The target was serine acetyltransferase.

Target sequence: MKEIICNIKSDLFRVTGQCGFFSFLKCLYSSPGFKFLFYFRLSQRYSRITPFGFFSYLFYKHCSIKYGFQIPLSVSLGKGLAFPHFGNIVINSKVSIGDNCNILHGVTLGNVKYGKNVGSPRIGNNVFIGPGSVIIGGINVGNNTLIVANSFVNVNVPDNCIAIGNPCKIISSSISANVHMINNLSDFKQC

Starting minibinder: SLKEEFFELAREMKDDDLKFIVYAGYEVARYVEDSDSDFKEELKEQLRELLRRFREIYRRKKNQ

Computed backbone of the complex, before any changes:
């Protein structure tokens, strides 16, 4: 119970800078990304054999199809995930994503079945994933990283780096990925 | 109505963060009450049980 509430409040904070009930209601009807996350998290917590769980799942699927969030319930999503823009987001079932991340539109987090990096990406905390980026394989994307728009990432990305281009280049950065995000969880003290 | 009971509980909770989950109960109850499902009354009964559980959780918090 406390964990799901913390996740919901964290997600709300990332969109609004607040965690009050009025902000929740406004956000639930005005933010496709938040609405999707709300029902995604309910669908993970509550069994589909109950009416509450079943209809939460239907609402999650409705948002998934309507807004283009192809994110299976098996995906591990940390708290305070933000989708600043919706559409064409595809995440493989075995992906994990840490806290305080941004995932922009047109992002693919994909599985690789053969070759060097078999598996699905593990995304750290405080990661900004720019629009149109493709991240594939059993790689680690470290904490405080920036994945630049339209990048193709199939190698490990160390902490505090920028990944850019196709083929991907890794550049060390002294600037935290947080500067590219708003309402960072470092300012959120209720969890 | 059942949806009104969920909404009233969410309002009573003021600063209790459980209200976010209880509000989802309102949305589900509204959808069920507006439906023409042959299983409508069975679904409503299961949602009433959920409402009782939320009230019990809230009551325990108030007594601490």
């Amino acid at each position: 119970m406390k964990e799901i509430i913390c996740n919901i409040k964290s997600d709300l904070f990332r969109v609004t800078g607040q965690c009050g009930f009025f902000s929740f209601l406004k956000c639930l009807y005005s933010s496709p990304g938040f609405k999707f996350l709300f029902y995604f998290r309910l669908s993970q917590r509550y069994s589909r054999i109950t009416p509450f769980g079943f209809f939460s799942y239907l609402f999650y699927k409705h948002c998934s199809i309507k807004y283009g969030f192809q994110i299976p319930l098996s995906v591990s999503l940390g708290k305070g995930l933000a989708f600043p823009h919706f559409g064409n987001i595809v995440i493989n079932s075995k992906v994990s994503i840490g806290d305080n991340c941004n995932i922009l539109h047109g992002v693919t987090l994909g599985n690789v079945k053969y070759g060097k990096n078999v598996g699905s990406p593990r995304i750290g905390n405080n990661v900004f994933i720019g629009p149109g980026s493709v991240i594939i394989g059993g790689i680690n994307v470290g904490n405080n990283t920036l994945i630049v728009a339209n990048s193709f990432v199939n190698v490990n990305v160390p902490d505090n780096c920028i990944a850019i281009g196709n083929p991907c280049k890794i550049i060390s950065s002294s600037i935290s990925a947080n500067v590219h995000m708003i309402n960072n969880l470092s300012d959120f003290k209720q969890c | 109505s059942l949806k009104e009971e969920f909404f009233e509980l969410a309002r009573e909770m003021k600063d209790d963060d459980l209200k976010f989950i209880v509000y989802a109960g309102y949305e589900v109850a509204r959808y069920v009450e507006d439906s023409d499902s042959d299983f409508k009354e069975e679904l409503k009964e299961q949602l009433r049980e959920l409402l009782r559980r939320f009230r019990e959780i809230y009551r325990r918090k108030k007594n601490q």

All structures and binding outcomes described here were computed, and none was tested by experiment.

The first mutant carried Y23F in binder helix 2, where Y23 lay against target F21, F24, L25 and L28 and hydrogen-bonded to target Y29. Predicted binding was essentially unchanged, and the starting design remained the current lead. The phenylalanine kept the nonpolar contacts and touched target Y29 without the hydrogen bond, suggesting that the hydroxyl contributed little.

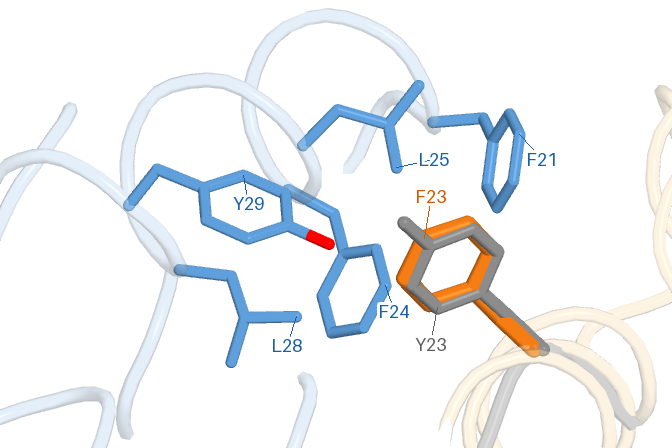
Y23F is shown with target F21, F24, L25, L28 and Y29, with the old side chain in gray, the new one in orange and target residues in blue. Here and below, any dashes link polar atoms that lie close in one sampled model; the text goes by what most predictions agree on, which may be fewer bonds.

The swap L47D replaced a helix 3 leucine that rested on target P51. This mutant was predicted to bind far worse and was discarded. It could not be placed reliably on the target, probably because a charged carboxylate is costly to bury against a nonpolar surface.

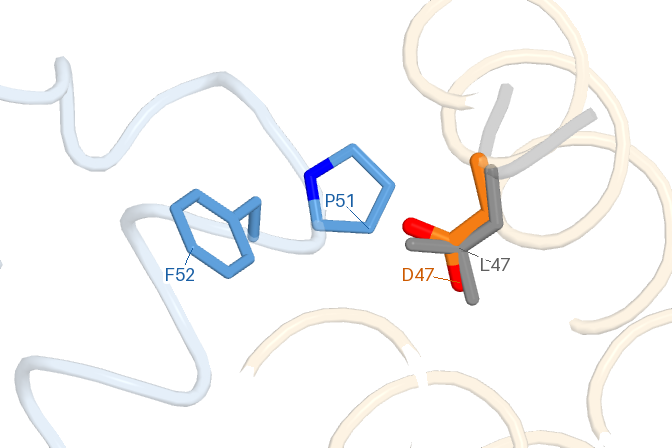
L47D is shown beside target P51 and F52.

Y23V removed the binder ring that spanned target F21, F24, L25 and L28 and bonded to Y29. Predicted binding stayed about level, so the tyrosine was retained. Valine still reached target F21, F24 and L25, and binder E27 now leaned on target Y29, possibly offsetting the lost contacts. Binder V28 and L47 also drew away from target F52 and P51, respectively.

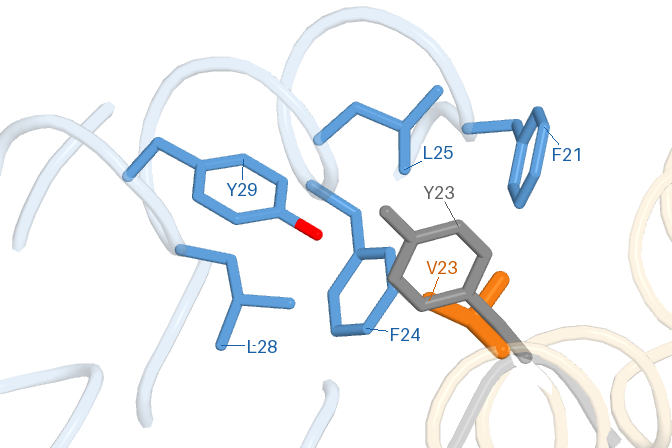
Y23V is shown among target F21, F24, L25, L28 and Y29.

In helix 1, R11F replaced an arginine that had no consistent contact with the target. Predicted binding was improved, and this mutant became the current lead. The new ring met target F21 and F22, likely extending the interface over an aromatic patch better suited to phenylalanine than to a flexible, charged side chain. Nearby, binder K14 replaced binder F20 as a partner of target F21, and binder Y23 settled against target Y29.

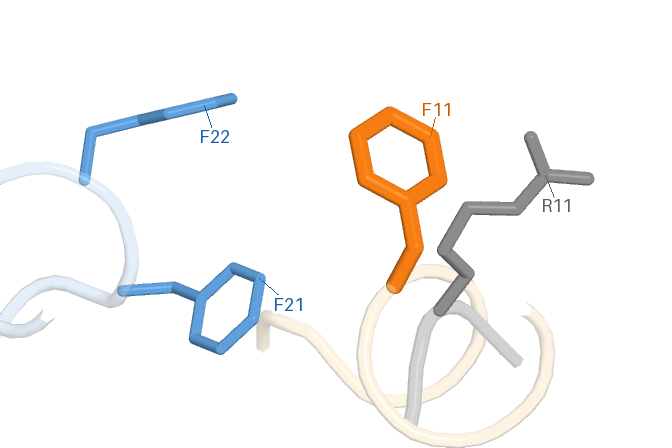
R11F is shown with target F21 and F22.

With F11 in place, Y23M exchanged the tyrosine that contacted target F21, F24, L25, L28 and Y29. The swap was computed to be strongly unfavorable and was dropped. Methionine kept only target F21, F24 and L25, and neighboring contacts shifted, with binder V28 leaving target F52. Valine had shown similar losses without penalty before R11F, so the contacts did not explain the difference.

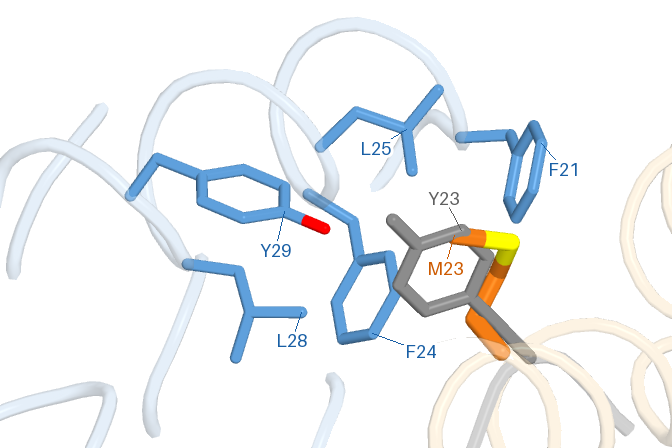
Y23M is shown against target F21, F24, L25, L28 and Y29.

Q46E placed a charge in helix 3, where the glutamine touched target P51. There was no appreciable change in predicted binding, and the current lead stood. Glutamate made the same contact, presumably through the carbon stem shared by both side chains, with its charged tip left in solvent.

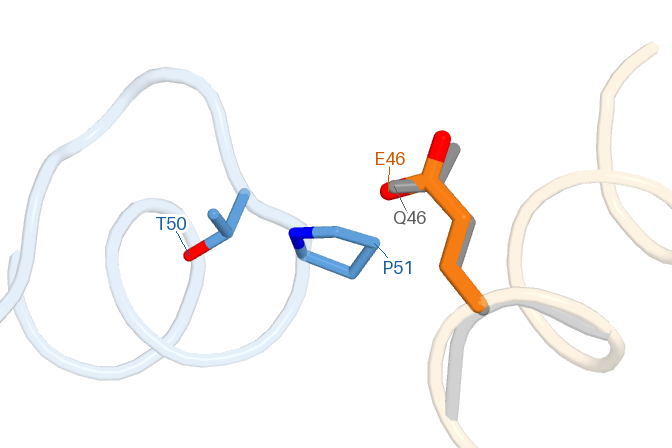
Q46E is shown next to target T50 and P51.

The next mutant, V28M, lengthened a helix 2 side chain that sat against target F52 and F55. It was predicted to bind better and was carried forward. Methionine kept both partners and extended to target S56 and F59, apparently filling space that valine could not reach. Among the accompanying shifts, binder L47 gained target F55 and binder E27 lay against target Y29, while binder I21 lost target Y46.

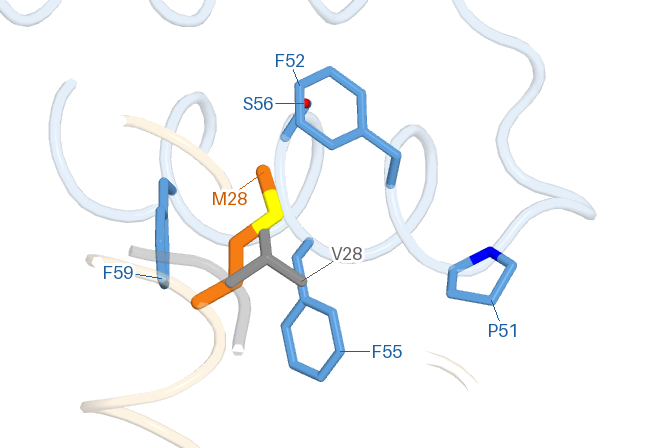
V28M is shown with target P51, F52, F55, S56 and F59.

E27D shortened the adjacent binder glutamate, which both touched and hydrogen-bonded to target Y29. Predicted binding was sharply reduced, so E27 stayed. Aspartate bonded to target Y29 and Y39 and touched F59, but binder M28 lost target F59 and binder Y31 lost target F55. The shorter acid may have gained its extra hydrogen bond at the expense of more valuable nonpolar packing.

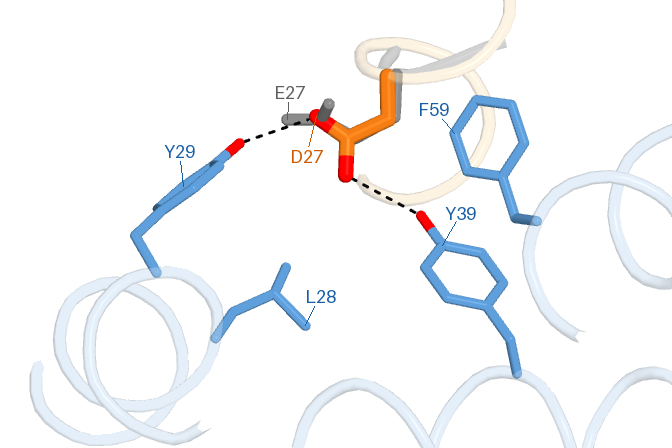
E27D is shown near target L28, Y29, Y39 and F59.

A double mutant combined A24L in helix 2 with L50E in helix 3. The alanine had nestled against target F38 and F52, and the leucine against F52. The pair was computed to be highly unfavorable and was not kept. No dependable bound arrangement emerged. Leucine may have overfilled a tight site, or glutamate may have brought charge onto an aromatic surface, but the two effects could not be separated.

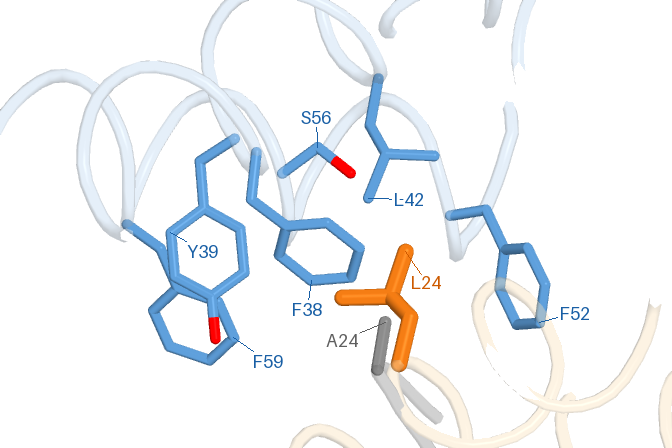
A24L is shown among target F38, Y39, L42, F52, S56 and F59.

Q46M and L50M were made together in helix 3, where the original residues touched target P51 and F52, respectively. Predicted binding was improved, making this mutant the current lead. M46 contacted target P51, F54 and F55, while M50 contacted target P51, F52 and F55. Binder F20 also gained target I5 and I8, and binder I21 gained I5, although binder Y31 lost target F55. The flexible, nonpolar methionines probably covered the aromatic patch more fully, but neither could be credited alone.

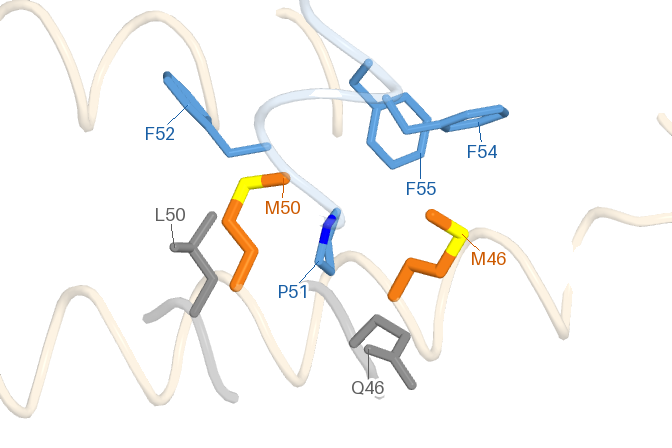
Q46M and L50M are shown with target P51, F52, F54 and F55.

Another mutant paired F20I with L43F. Binder F20 in helix 2 had touched target I5, I8, K9, G20, F21 and F24, and binder L43 in helix 3 had touched target F55. The mutant was predicted to bind about as well as the current lead and was not adopted. I20 contacted target F21, F24 and F38, while F43 reached target F54 as well as F55. Gains may have balanced losses, or both positions may simply have tolerated other hydrophobic residues.

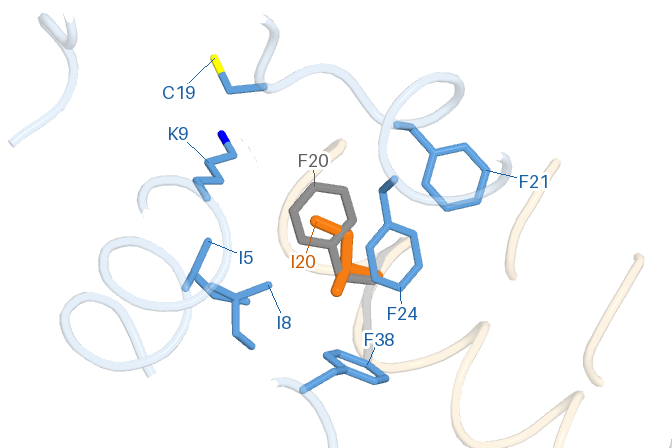
F20I is shown with target I5, I8, K9, F21, F24 and F38.

F20M alone replaced the same binder ring, which bridged target I5, I8 and K9 to G20, F21 and F24. The swap was computed to be roughly neutral, and F20 was kept. Methionine retained only target K9, F21 and F24, suggesting that the ring's wider reach was not essential.

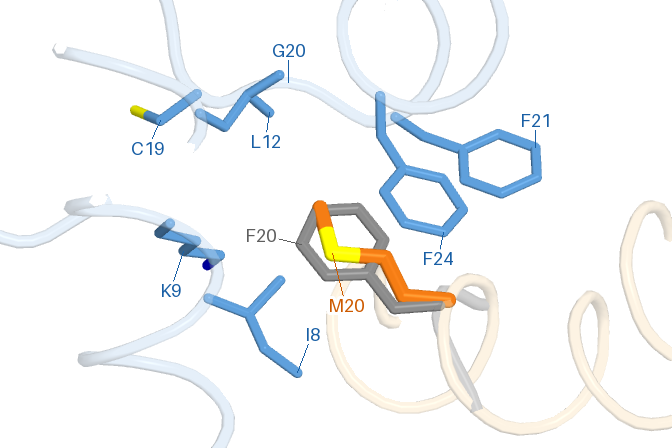
F20M is shown beside target I8, K9, G20, F21 and F24.

In binder helix 3, F54V shrank a side chain that rested on target F52. Predicted binding fell steeply, and the swap was rejected. Valine made no persistent contact with the target, and binder M50 lost target F55, hinting that the swap had disturbed the packing of its neighbor.

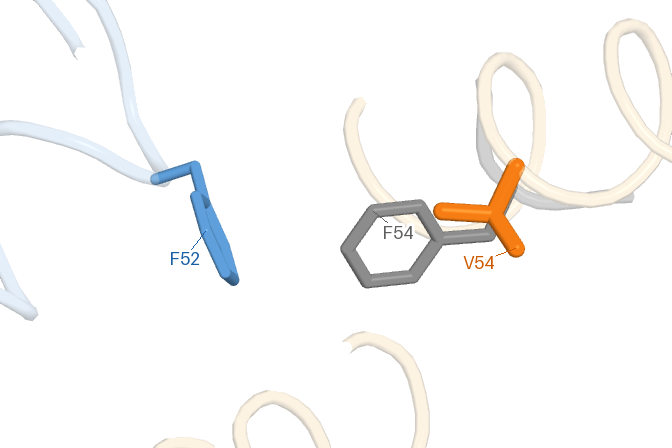
The binder swap F54V is shown with target F52.

E49D and F54A were then combined in the same helix, where binder E49 only grazed target P51 and binder F54 lay on target F52. Predicted binding was about the same, leaving the current lead in place. D49 remained at the margin of target P51, and alanine, like valine, made no lasting target contact. Loss of the ring therefore seemed insufficient to explain the F54V result. Valine's branched shape, which suits a helix less well than alanine, may have mattered, although compensation by E49D could not be excluded.

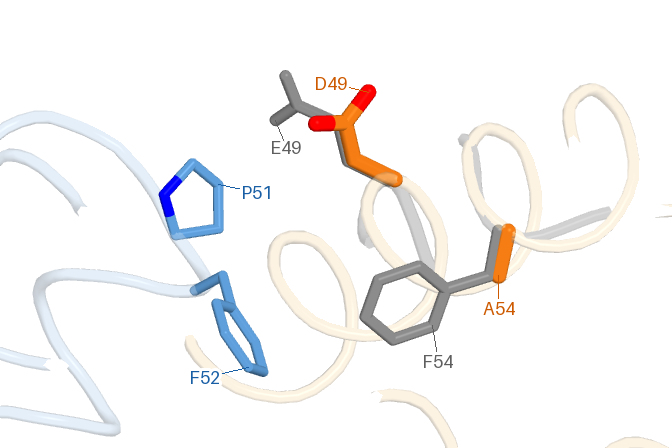
The binder swaps E49D and F54A are shown near target P51 and F52.

I21M altered a helix 2 residue lying between target I5 and F52. This swap made little difference to predicted binding and was not retained. Methionine kept both contacts and added target L42, a gain perhaps too small to repay the cost of ordering a more flexible side chain.

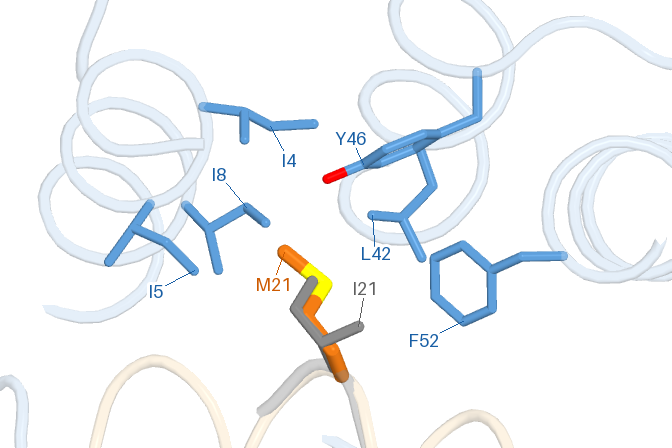
I21M is shown among target I5, I8, L42, Y46 and F52.

The best design overall carried R11F, V28M, Q46M and L50M. It was predicted to bind far better than the starting minibinder, with a confidently modelled interface.

Final sequence: SLKEEFFELAFEMKDDDLKFIVYAGYEMARYVEDSDSDFKEELKEMLREMLRRFREIYRRKKNQ

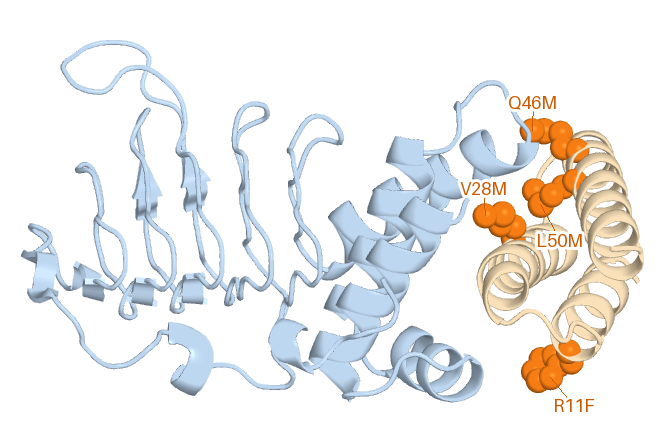
The final complex is shown with the target in pale blue, the binder in pale orange and the side chains from R11F, V28M, Q46M and L50M as orange spheres.

Overall, the predictions favored broad nonpolar coverage of this phenylalanine-rich target surface. Binder helix 2 carried the center of the interface through F20, I21, Y23, A24, E27 and M28, with a salt bridge from D17 to target K9, while helix 3 covered target P51, F52 and F55. The favorable additions were an aromatic ring at binder position 11, facing target F21 and F22, and long hydrophobic side chains at 28 and, as a pair, at 46 and 50. Binder positions 20 and 21 accepted other hydrophobic residues, and 23 accepted phenylalanine or valine in the starting design.

The predictions argued against aspartate at binder position 47, shortening of E27, methionine at 23, valine at 54, and the combination of a larger residue at 24 with a charge at 50. They favored extending hydrophobic packing while preserving the fit of neighboring residues, and an added contact or hydrogen bond did not by itself ensure better predicted binding.